Interviewer: What surface of the target does this antibody cover?

Designer: The target is a polymerase beta nucleotidyltransferase domain-containing protein from Betaproteobacteria. The Fv's VH covers a hydrophobic patch bordered by charged residues, while its VL lies against a threonine-rich loop. All structures and outcomes here come from computation rather than measurement.

Interviewer: The target sequence is: MINLDLLNELRRQIEILPIKTAYIFGSYATGTQTSDRDIDLLVITDDLSKIGAKAAFKPLGRKLNIKIDVLAISSAEFAAIDQTKEGFWSAVLKNAIPIKTE

The starting antibody, numbered sequentially along each chain, is: VH: QVQLVQSGAEVKKPGASVKVSCKGSGYNFKSYLVHWVRQAPGQRLEWIGEILPAFDYTKYNQKFKGRVTLTVDISASTAYMELSSLRSEDTAVYYCAREVYFPDGGGAFDIWGQGTLVTVSS VL: DVVMTQSPLSLPVTPGEPASISCRSSQSLQNNYGNNFLNWYLQKPGQSPQLLIYGASNRASGVPDRFSGSGSGTDFTLKISRVEAEDVGVYYCMQTFFKPYTFGQGTKVEIK

Structure prediction before any mutation:
């Protein structure tokens, strides 16, 4: 189950960054891994480097005592993802919890 | 023809490193997670980790505590597993596998490589 | 780590007869929607594992209908309605609900 306080903290952090779109995905979104304090975050950004996007969430992870694993991709990469049935992207997008769209 | 083909057997001394390759063919390599699993003689299958090709995203079994590194060469459609600081208990057959996702059942390994025997002996 | 326990570990069978393999997990593998994250694999002699069952009860593509899976939560069963010579090998259950993914010990099925 998604904690609304967690969702609000993520939205607050995302709103101060040049991020177009963000989702929670992985075990938190599917309910398959509930106790290990890992959050997978998909971030679409054209203005942050992949390393910069990962680093931007480390302070929040420490504040909340969770590990935030960031998958950062560009708008071009996101538009070009292969949604082959039963593949990774098709599964991610089916179960993803939107934090920011647009 | 969907297949994963692994590099050949390796014999290593304790303290060395090994790098096993896993070449995918017959499918869109970038669309699926690649997993690594090992089986020591007389032991259970043991999950090592996963990697998403084309993107720098990995997950590791903490049992291997930074001794394992997963990488991909997209142009060669090849995944790699490097295990360092080898010990005799690392002697095992190492497998790569493709994960597919089912709506009602989650992930499953539908295609496996043939396995690579790594022997660590003094 | 979730412990997966298979029973029996060795299963000699006569061709044409049924076989049944149990797998128990130390924690529930069922999510809030009732889906069970449990797979079955067969490793035939000299081969790599092959997927038989996903989601506890769904046969993978190309798997004969003599194989069936059942169970939920912590208790799962693989059944072979009529064992054939080509069914010999080691059967593994695997859970995909928790990381790390974990396997049972294996059940060696052989013709007696």
């Amino acid at each position: 189950m998604i904690n609304l306080d967690l969702l609000n903290e993520l939205r607050r952090q995302i709103e101060i960054l040049p991020i177009k779109t963000a989702y929670i995905f992985g075990s938190y979104a599917t309910g398959t891994q509930t106790s290990d304090r890992d959050i997978d975050l998909l971030v679409i950004t054209d203005d942050l480097s992949k390393i910069g996007a990962k680093a931007a969430f480390k302070p929040l992870g420490r504040k909340l005592n969770i590990k935030i694993d960031v998958l950062a991709i560009s708008s071009a990469e996101f538009a070009a993802i292969d949604q082959t049935k039963e593949g990774f992207w098709s599964a991610v997008l089916k179960n993803a919890i939107p934090i920011k769209t647009e | 023809q969907v297949q994963l083909v692994q590099s050949g057997a390796e014999v290593k001394k304790p303290g060395a490193s090994v790098k096993v390759s896993c070449k995918g063919s017959g499918y869109n390599f970038k669309s699926y997670l690649v997993h690594w699993v090992r089986q020591a003689p007389g032991q259970r299958l043991e999950w090592i980790g996963e990697i998403l090709p084309a993107f720098d995203y990995t997950k590791y079994n903490q049992k291997f505590k930074g001794r394992v590194t997963l990488t991909v060469d997209i142009s060669a459609s090849t995944a790699y597993m490097e295990l360092s600081s080898l010990r005799s208990e690392d002697t095992a057959v190492y497998y790569c596998a493709r994960e597919v996702y089912f709506p009602d059942g989650g992930g499953a390994f539908d295609i496996w490589g043939q396995g690579t025997l790594v022997t660590v002996s003094s | 780590d979730v412990v997966m326990t298979q029973s029996p570990l060795s299963l000699p069978v006569t061709p044409g007869e049924p076989a049944s393999i149990s797998c128990r997990s130390s924690q529930s593998l069922q999510n809030n929607y009732g889906n069970n994250f449990l797979n079955w694999y067969l490793q035939k002699p000299g081969q790599s594992p092959q997927l038989l069952i996903y989601g506890a009860s769904n046969r993978a593509s190309g798997v004969p209908d003599r194989f069936s899976g059942s169970g939920s939560g912590t208790d799962f069963t693989l059944k072979i309605s009529r064992v054939e010579a080509e069914d010999v090998g080691v059967y593994y259950c695997m859970q995909t609900f928790f990381k790390p993914y974990t396997f049972g010990q294996g059940t060696k099925v052989e013709i007696k």

Binder residues carry VH or VL, and all others belong to the target. Each design is made from and compared with the best so far, the template. Do VH L52H and VH Y57R together improve affinity?

Designer: No, predicted affinity drops sharply. In the template, VH L52 rests on target F88, and VH Y57 on F25 and L71. The variant has no reliable binding pose. Polar replacements probably suit this greasy patch poorly, though the pair doesn't separate their effects.

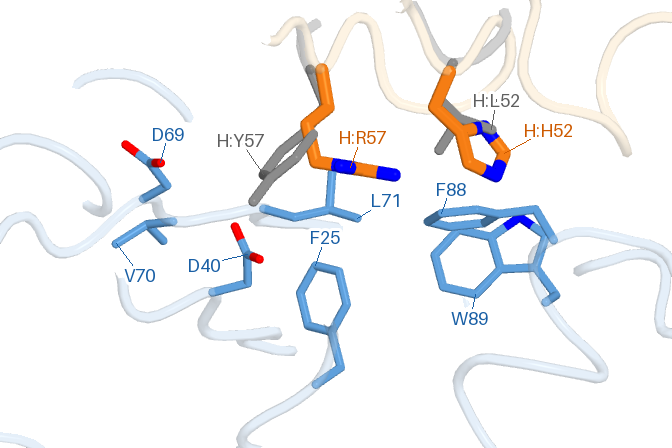
VH L52H and VH Y57R overlaid on the template's pose near target F25, L71 and F88, with old side chains gray, new ones orange and target residues blue. Only one of the repeated predictions is pictured each time, with dashes for its possible hydrogen bonds; the text goes by what most predictions agree on, which may be fewer bonds.

Interviewer: Will VH V100H let the binder engage the target more strongly?

Designer: No, about as strongly in the prediction, so the template stays. The valine only grazes target E86, and histidine finds no lasting partner. VH N28 gains contact with E86, but hydrogen bonds disappear from VH N28 and VH S31 to D82, and from VH Y101 to E86.

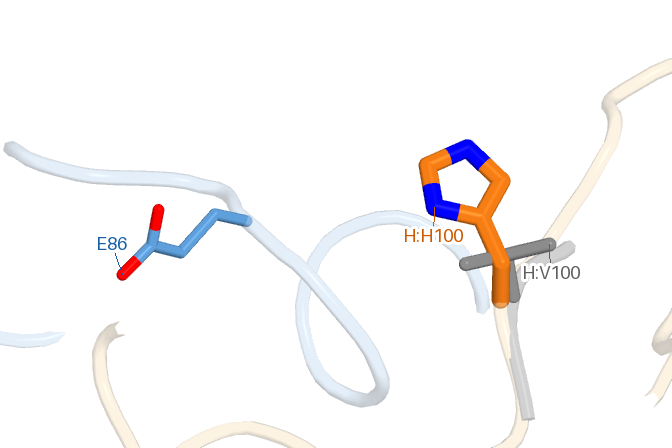
VH V100H beside target E86.

Interviewer: True or false: VL Y33Q with VL F37L changes binding very little.

Designer: False; predicted binding improves, and this becomes the template. VL Y33 has no stable contact, whereas glutamine hydrogen-bonds to target N95. VL F37 lies against T32, which the smaller leucine hardly reaches. VL F98 also gains contact with T34, and VL F97 loses its backbone hydrogen bond to target Q33. The N95 bond is a plausible benefit, but neither substitution can take sole credit.

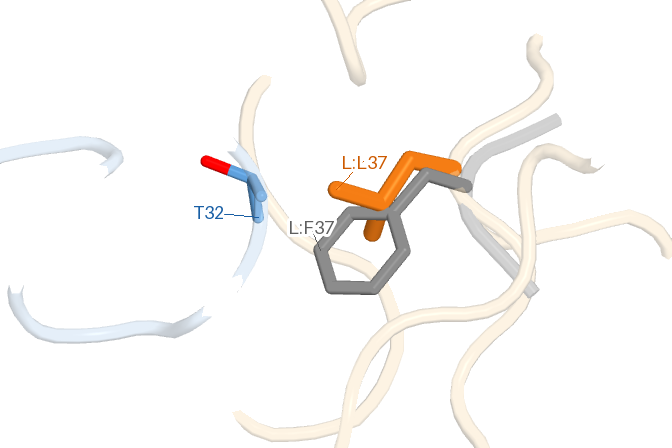
VL F37L beside target T32.

Interviewer: Does VH S31G improve affinity?

Designer: No, predicted affinity is steady, and the template keeps serine. Glycine gives up the hydrogen bond to target D82 but retains the backbone bond with F88, which needs no side chain. The serine hydroxyl therefore seems dispensable.

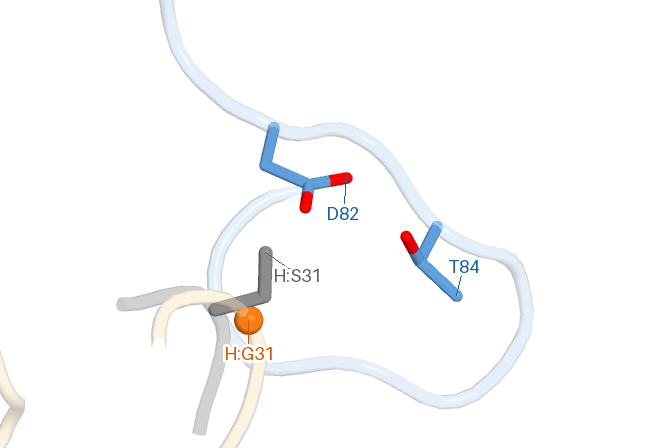
VH S31G near target D82 and T84.

Interviewer: Will VH L52H alone make the binder engage more strongly?

Designer: No, it is predicted to engage far less strongly. In this template the leucine nestles against target F88 and W89; with histidine, the antibody can't be placed with confidence. Those rings apparently favor a compact aliphatic neighbor over a flat, polar one.

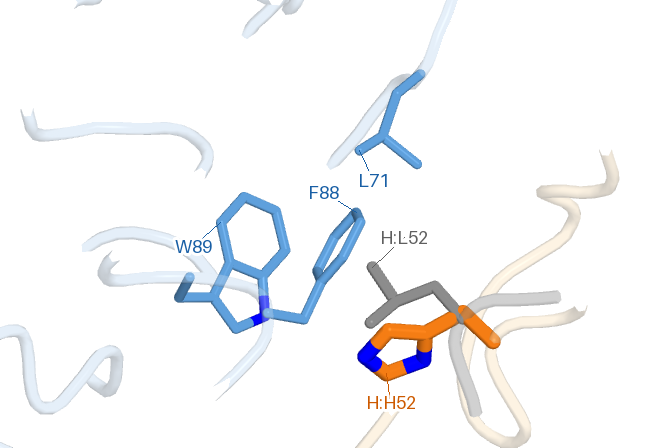
VH L52H near target L71, F88 and W89.

Interviewer: True or false: VH Y57I makes little difference to binding.

Designer: False; modelled binding deteriorates greatly. Tyrosine spans target F25 and L71, and the isoleucine variant has no dependable pose. Hydrophobicity alone seems insufficient, perhaps because a short, branched side chain lacks the ring's reach and broad face.

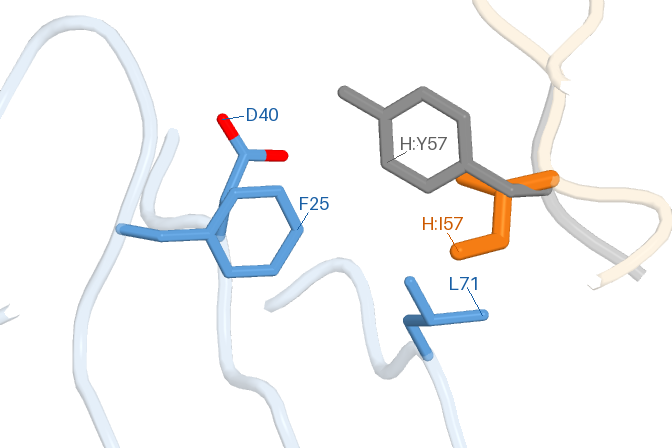
VH Y57I overlaid on the template's pose near target F25, D40 and L71.

Interviewer: Can you tell me whether VH L52Y with VL N32D improves affinity?

Designer: Predicted affinity falls steeply. VH L52 touches target F88 and W89, VL N32 touches G31, and after the substitutions the binding mode is uncertain. Tyrosine may crowd the aromatic pair, and aspartate may bring an uncompensated charge against the loop. Either or both could be responsible.

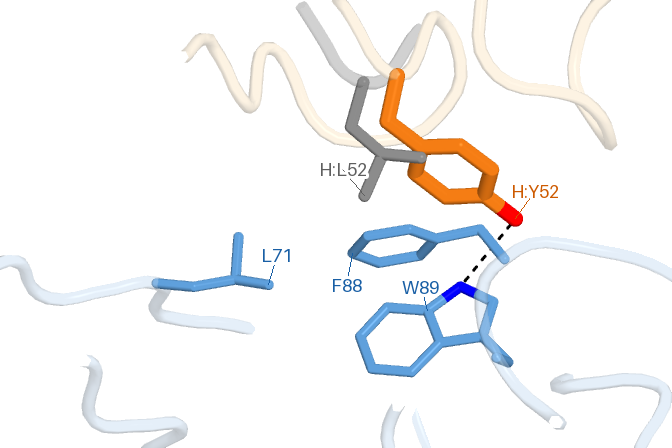
VH L52Y near target L71, F88 and W89.

Interviewer: Will VH F102R give stronger engagement?

Designer: No, expected binding is about as strong, so it isn't carried forward. Phenylalanine lies against target E86; arginine keeps that contact and adds a salt bridge. The attraction may only repay the cost of drawing both charges away from water.

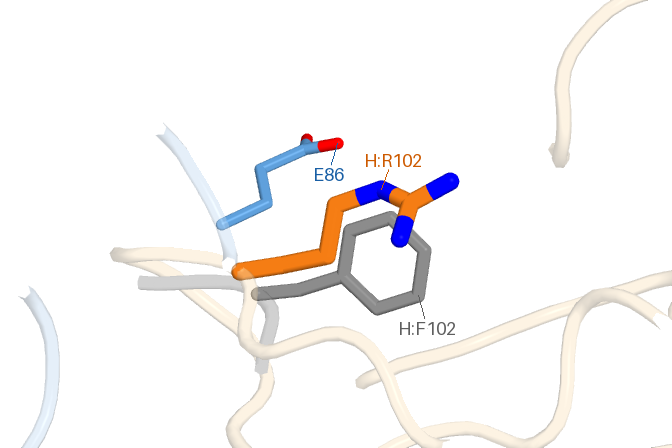
VH F102R beside target E86.

Interviewer: True or false: VH L33F leaves binding much as it is.

Designer: False; predicted binding is far weaker. Leucine sits against target F88, and no convincing pose emerges with phenylalanine. Aromatic rings can stack well, but they need room, and this space probably fits the smaller side chain.

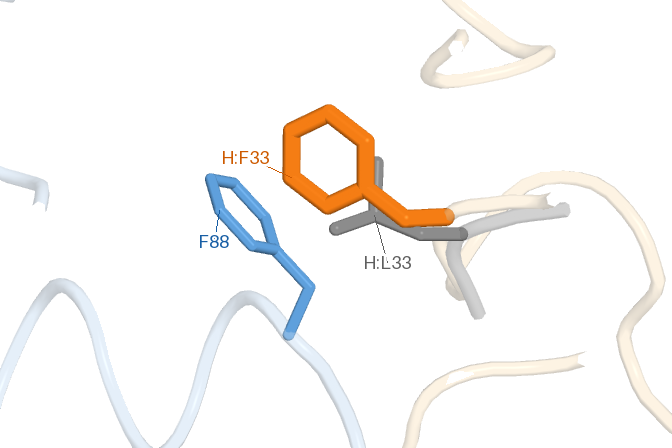
VH L33F beside target F88.

Interviewer: Does VH D56K raise affinity?

Designer: No, computed affinity drops a long way. The aspartate residue touches target K54 and makes a backbone hydrogen bond with it. The lysine variant has no trustworthy pose, plausibly because reversing the charge puts two positive side chains together.

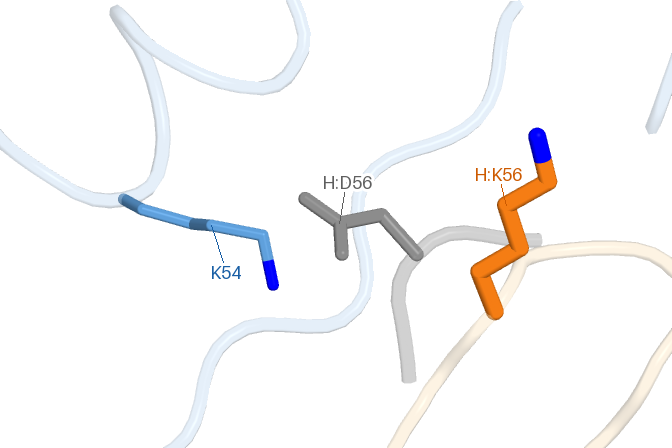
VH D56K beside target K54.

Interviewer: Will VH S31G with VH Y32W let the binder hold on more strongly?

Designer: No, far less strongly by prediction. Glycine again loses the bond to target D82 and keeps the backbone bond with F88. Tryptophan preserves tyrosine's contact with G87 and adds E86, which VH V100 now also touches. Since VH S31G alone is neutral, suspicion falls on tryptophan, at least in this pairing, although the contacts don't explain the loss.

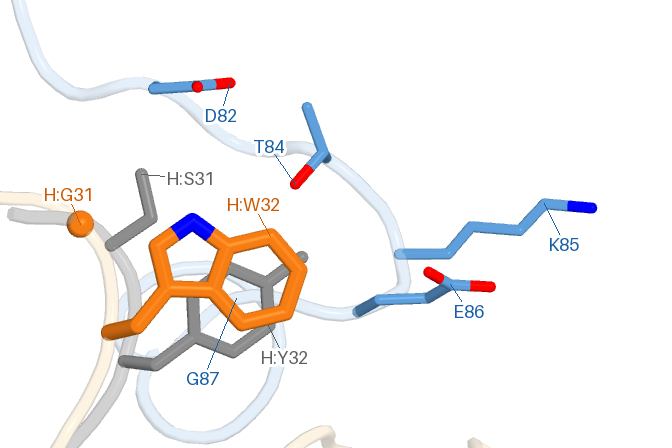
VH S31G and VH Y32W near target D82, E86 and G87.

Interviewer: True or false: VH S31A with VL Q33N changes binding very little.

Designer: False; modelled binding deteriorates. Alanine keeps the backbone bond with target F88 but trades the D82 bond for contact with E86. Asparagine, one carbon shorter than glutamine, loses N95. Nearby, VH N28 switches its hydrogen bond from D82 to E86, and VH Y32 bonds to E86 as VH Y101 and VH F102 let go of it. VH Y57 gains a bond to D40. Losing N95 may matter, but the two substitutions aren't separated.

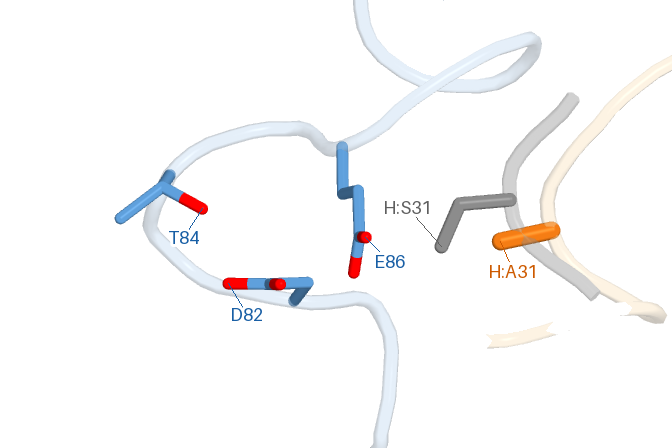
VH S31A near target D82, T84 and E86.

Interviewer: Does VL F97G improve affinity?

Designer: Yes, predicted affinity improves, making this the template. The ring's contact with target T32 gives way to a backbone hydrogen bond with that residue. VL N32 gains hydrogen bonds to the backbone of A29 and T30, and VH Y57 gains one to D40. Removing bulk probably lets VL settle more snugly against the target loop.

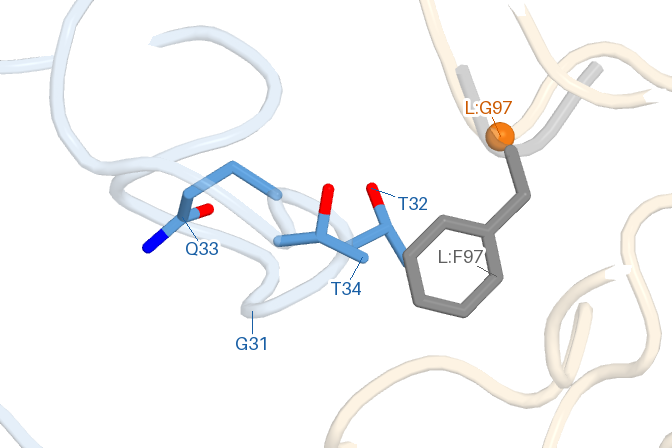
VL F97G beside target G31, T32, Q33 and T34.

Interviewer: Will VH E99M let the binder engage more strongly?

Designer: Yes, more strongly in the model, and it joins the template. Neither side chain makes a persistent target contact, so the effect looks indirect. VH D56 exchanges its backbone hydrogen bond to target K54 for a salt bridge. VH Y57 gains contact with F88 and loses its D40 bond, while VH F55 loses L71. Replacing a charge at the base of CDR-H3 may help the neighboring loops pack.

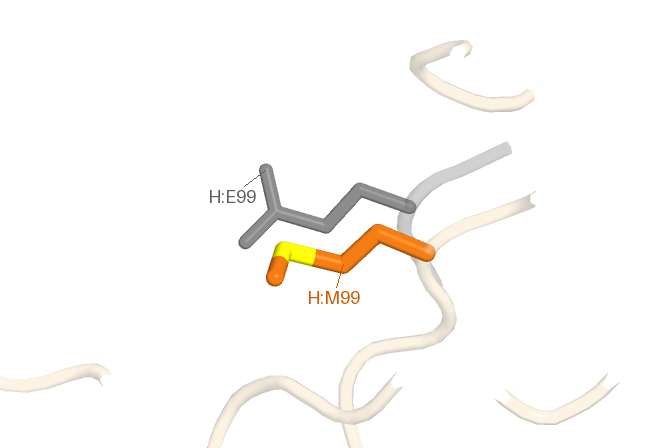
VH E99M, with no target residue close enough to be drawn.

Interviewer: True or false: VL N31Y has little effect on binding.

Designer: False; predicted binding weakens. Asparagine only brushes target T30 and T32, while tyrosine presses on T30 and hydrogen-bonds to N95. However, neighboring VL N32 loses its bond to A29, plus its packing and backbone-to-backbone bond with T30. The ring seems to displace more useful interactions than it adds.

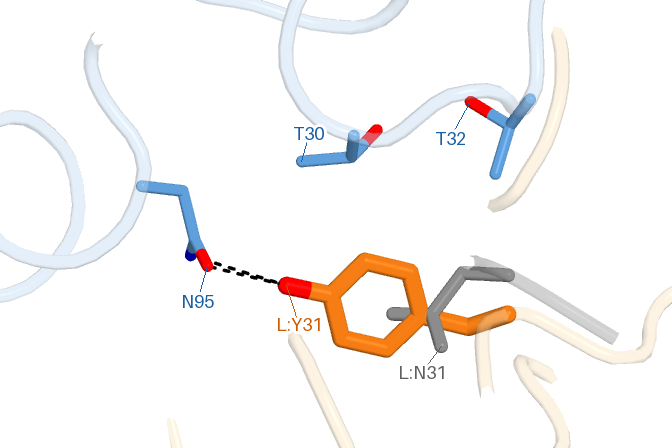
VL N31Y near target T30, T32 and N95.

Interviewer: Does VL F98Y increase affinity?

Designer: No, computed affinity is steady, and phenylalanine stays. Both rings lie along target T32 and Q33, and tyrosine also reaches T34. Its hydroxyl gains no hydrogen bond to the target, which may be why the extra reach matters little.

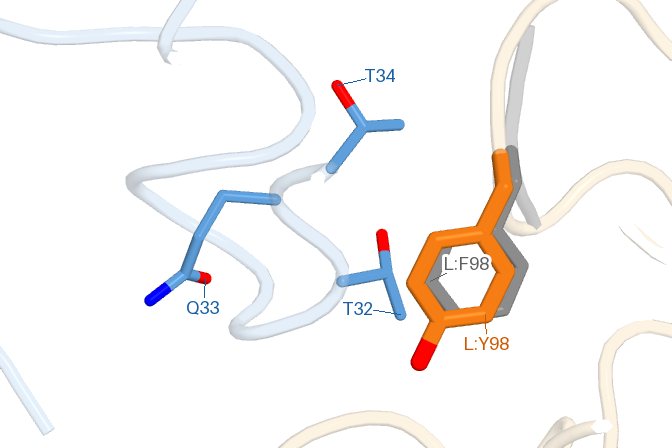
VL F98Y beside target T32, Q33 and T34.

Interviewer: Will VL G97Y strengthen engagement?

Designer: No, the binder is expected to engage less strongly. Ring packing replaces the backbone hydrogen bond to target T32. VL N32 loses bonds to the backbone of A29 and T30 and its contact with G31, although VH K59 gains a salt bridge to D38. Like phenylalanine here, tyrosine probably obstructs a close fit to the loop.

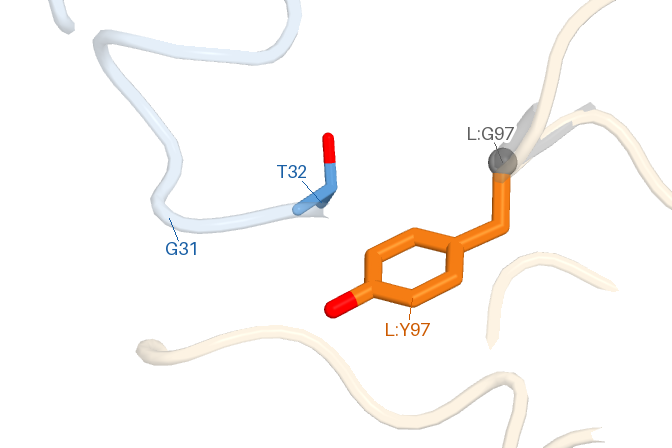
VL G97Y beside target G31 and T32.

Interviewer: True or false: VH Y57F with VH F102P changes binding very little.

Designer: True, as predicted, so the template stands. VH F57 keeps target F25 and L71 and exchanges F88 for D69 and V70, while proline retains only a glancing contact with E86. VH L52 shifts from W89 to L71, VH F55 regains L71, VH K59 leans on D69, and VH D56 loses its salt bridge. The tyrosine hydroxyl and the VH F102 ring both look dispensable, though opposing effects could cancel.

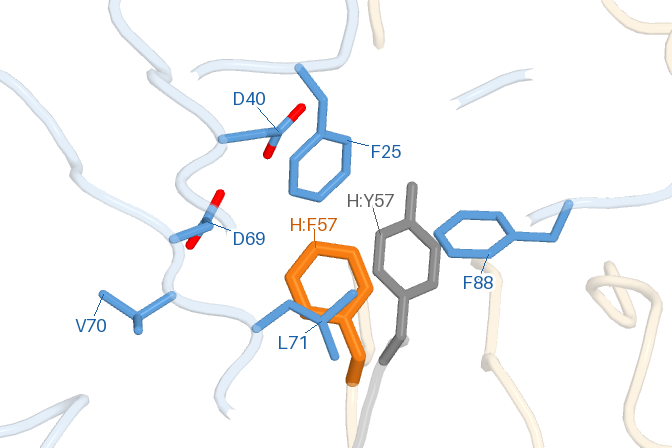
VH Y57F near target F25, D69, V70, L71 and F88.

Interviewer: Which design ranks best overall?

Designer: The one carrying VH E99M, VL Y33Q, VL F37L and VL F97G. It has a confidently modelled interface and is predicted to bind far better than the start. Its sequence is: VH: QVQLVQSGAEVKKPGASVKVSCKGSGYNFKSYLVHWVRQAPGQRLEWIGEILPAFDYTKYNQKFKGRVTLTVDISASTAYMELSSLRSEDTAVYYCARMVYFPDGGGAFDIWGQGTLVTVSS VL: DVVMTQSPLSLPVTPGEPASISCRSSQSLQNNQGNNLLNWYLQKPGQSPQLLIYGASNRASGVPDRFSGSGSGTDFTLKISRVEAEDVGVYYCMQTGFKPYTFGQGTKVEIK

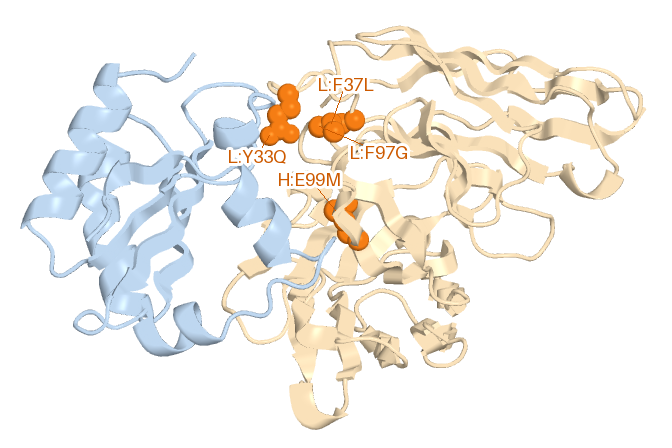
The whole final complex, with the target pale blue, the binder pale orange and side chains that differ from the start as orange spheres.

Interviewer: What does this target want from a binder?

Designer: The predictions favor a closely fitted hydrophobic surface over target F25, L71, I73, F88 and W89. That means leucines at VH 33 and VH 52 and an aromatic ring at VH 57, alongside VH F55 and VH Y101. Complementary charges border it, with VH D56 facing K54 and VH K59 facing D40 and D69. Methionine is favored over glutamate at VH 99, while VH 102 tolerates quite different side chains.

Along target A29 to T32, the predictions favor hydrogen bonding, with glycine at VL 97 and room for VL N32 to reach the backbone. Glutamine at VL 33, reaching N95, is favored in combination with leucine at VL 37.

They argue against rings at VH 33, VH 52, VL 31 and VL 97, isoleucine at VH 57, lysine at VH 56, and probably tryptophan at VH 32. A larger side chain's added contacts seem worth little here if they disturb its neighbors' fit.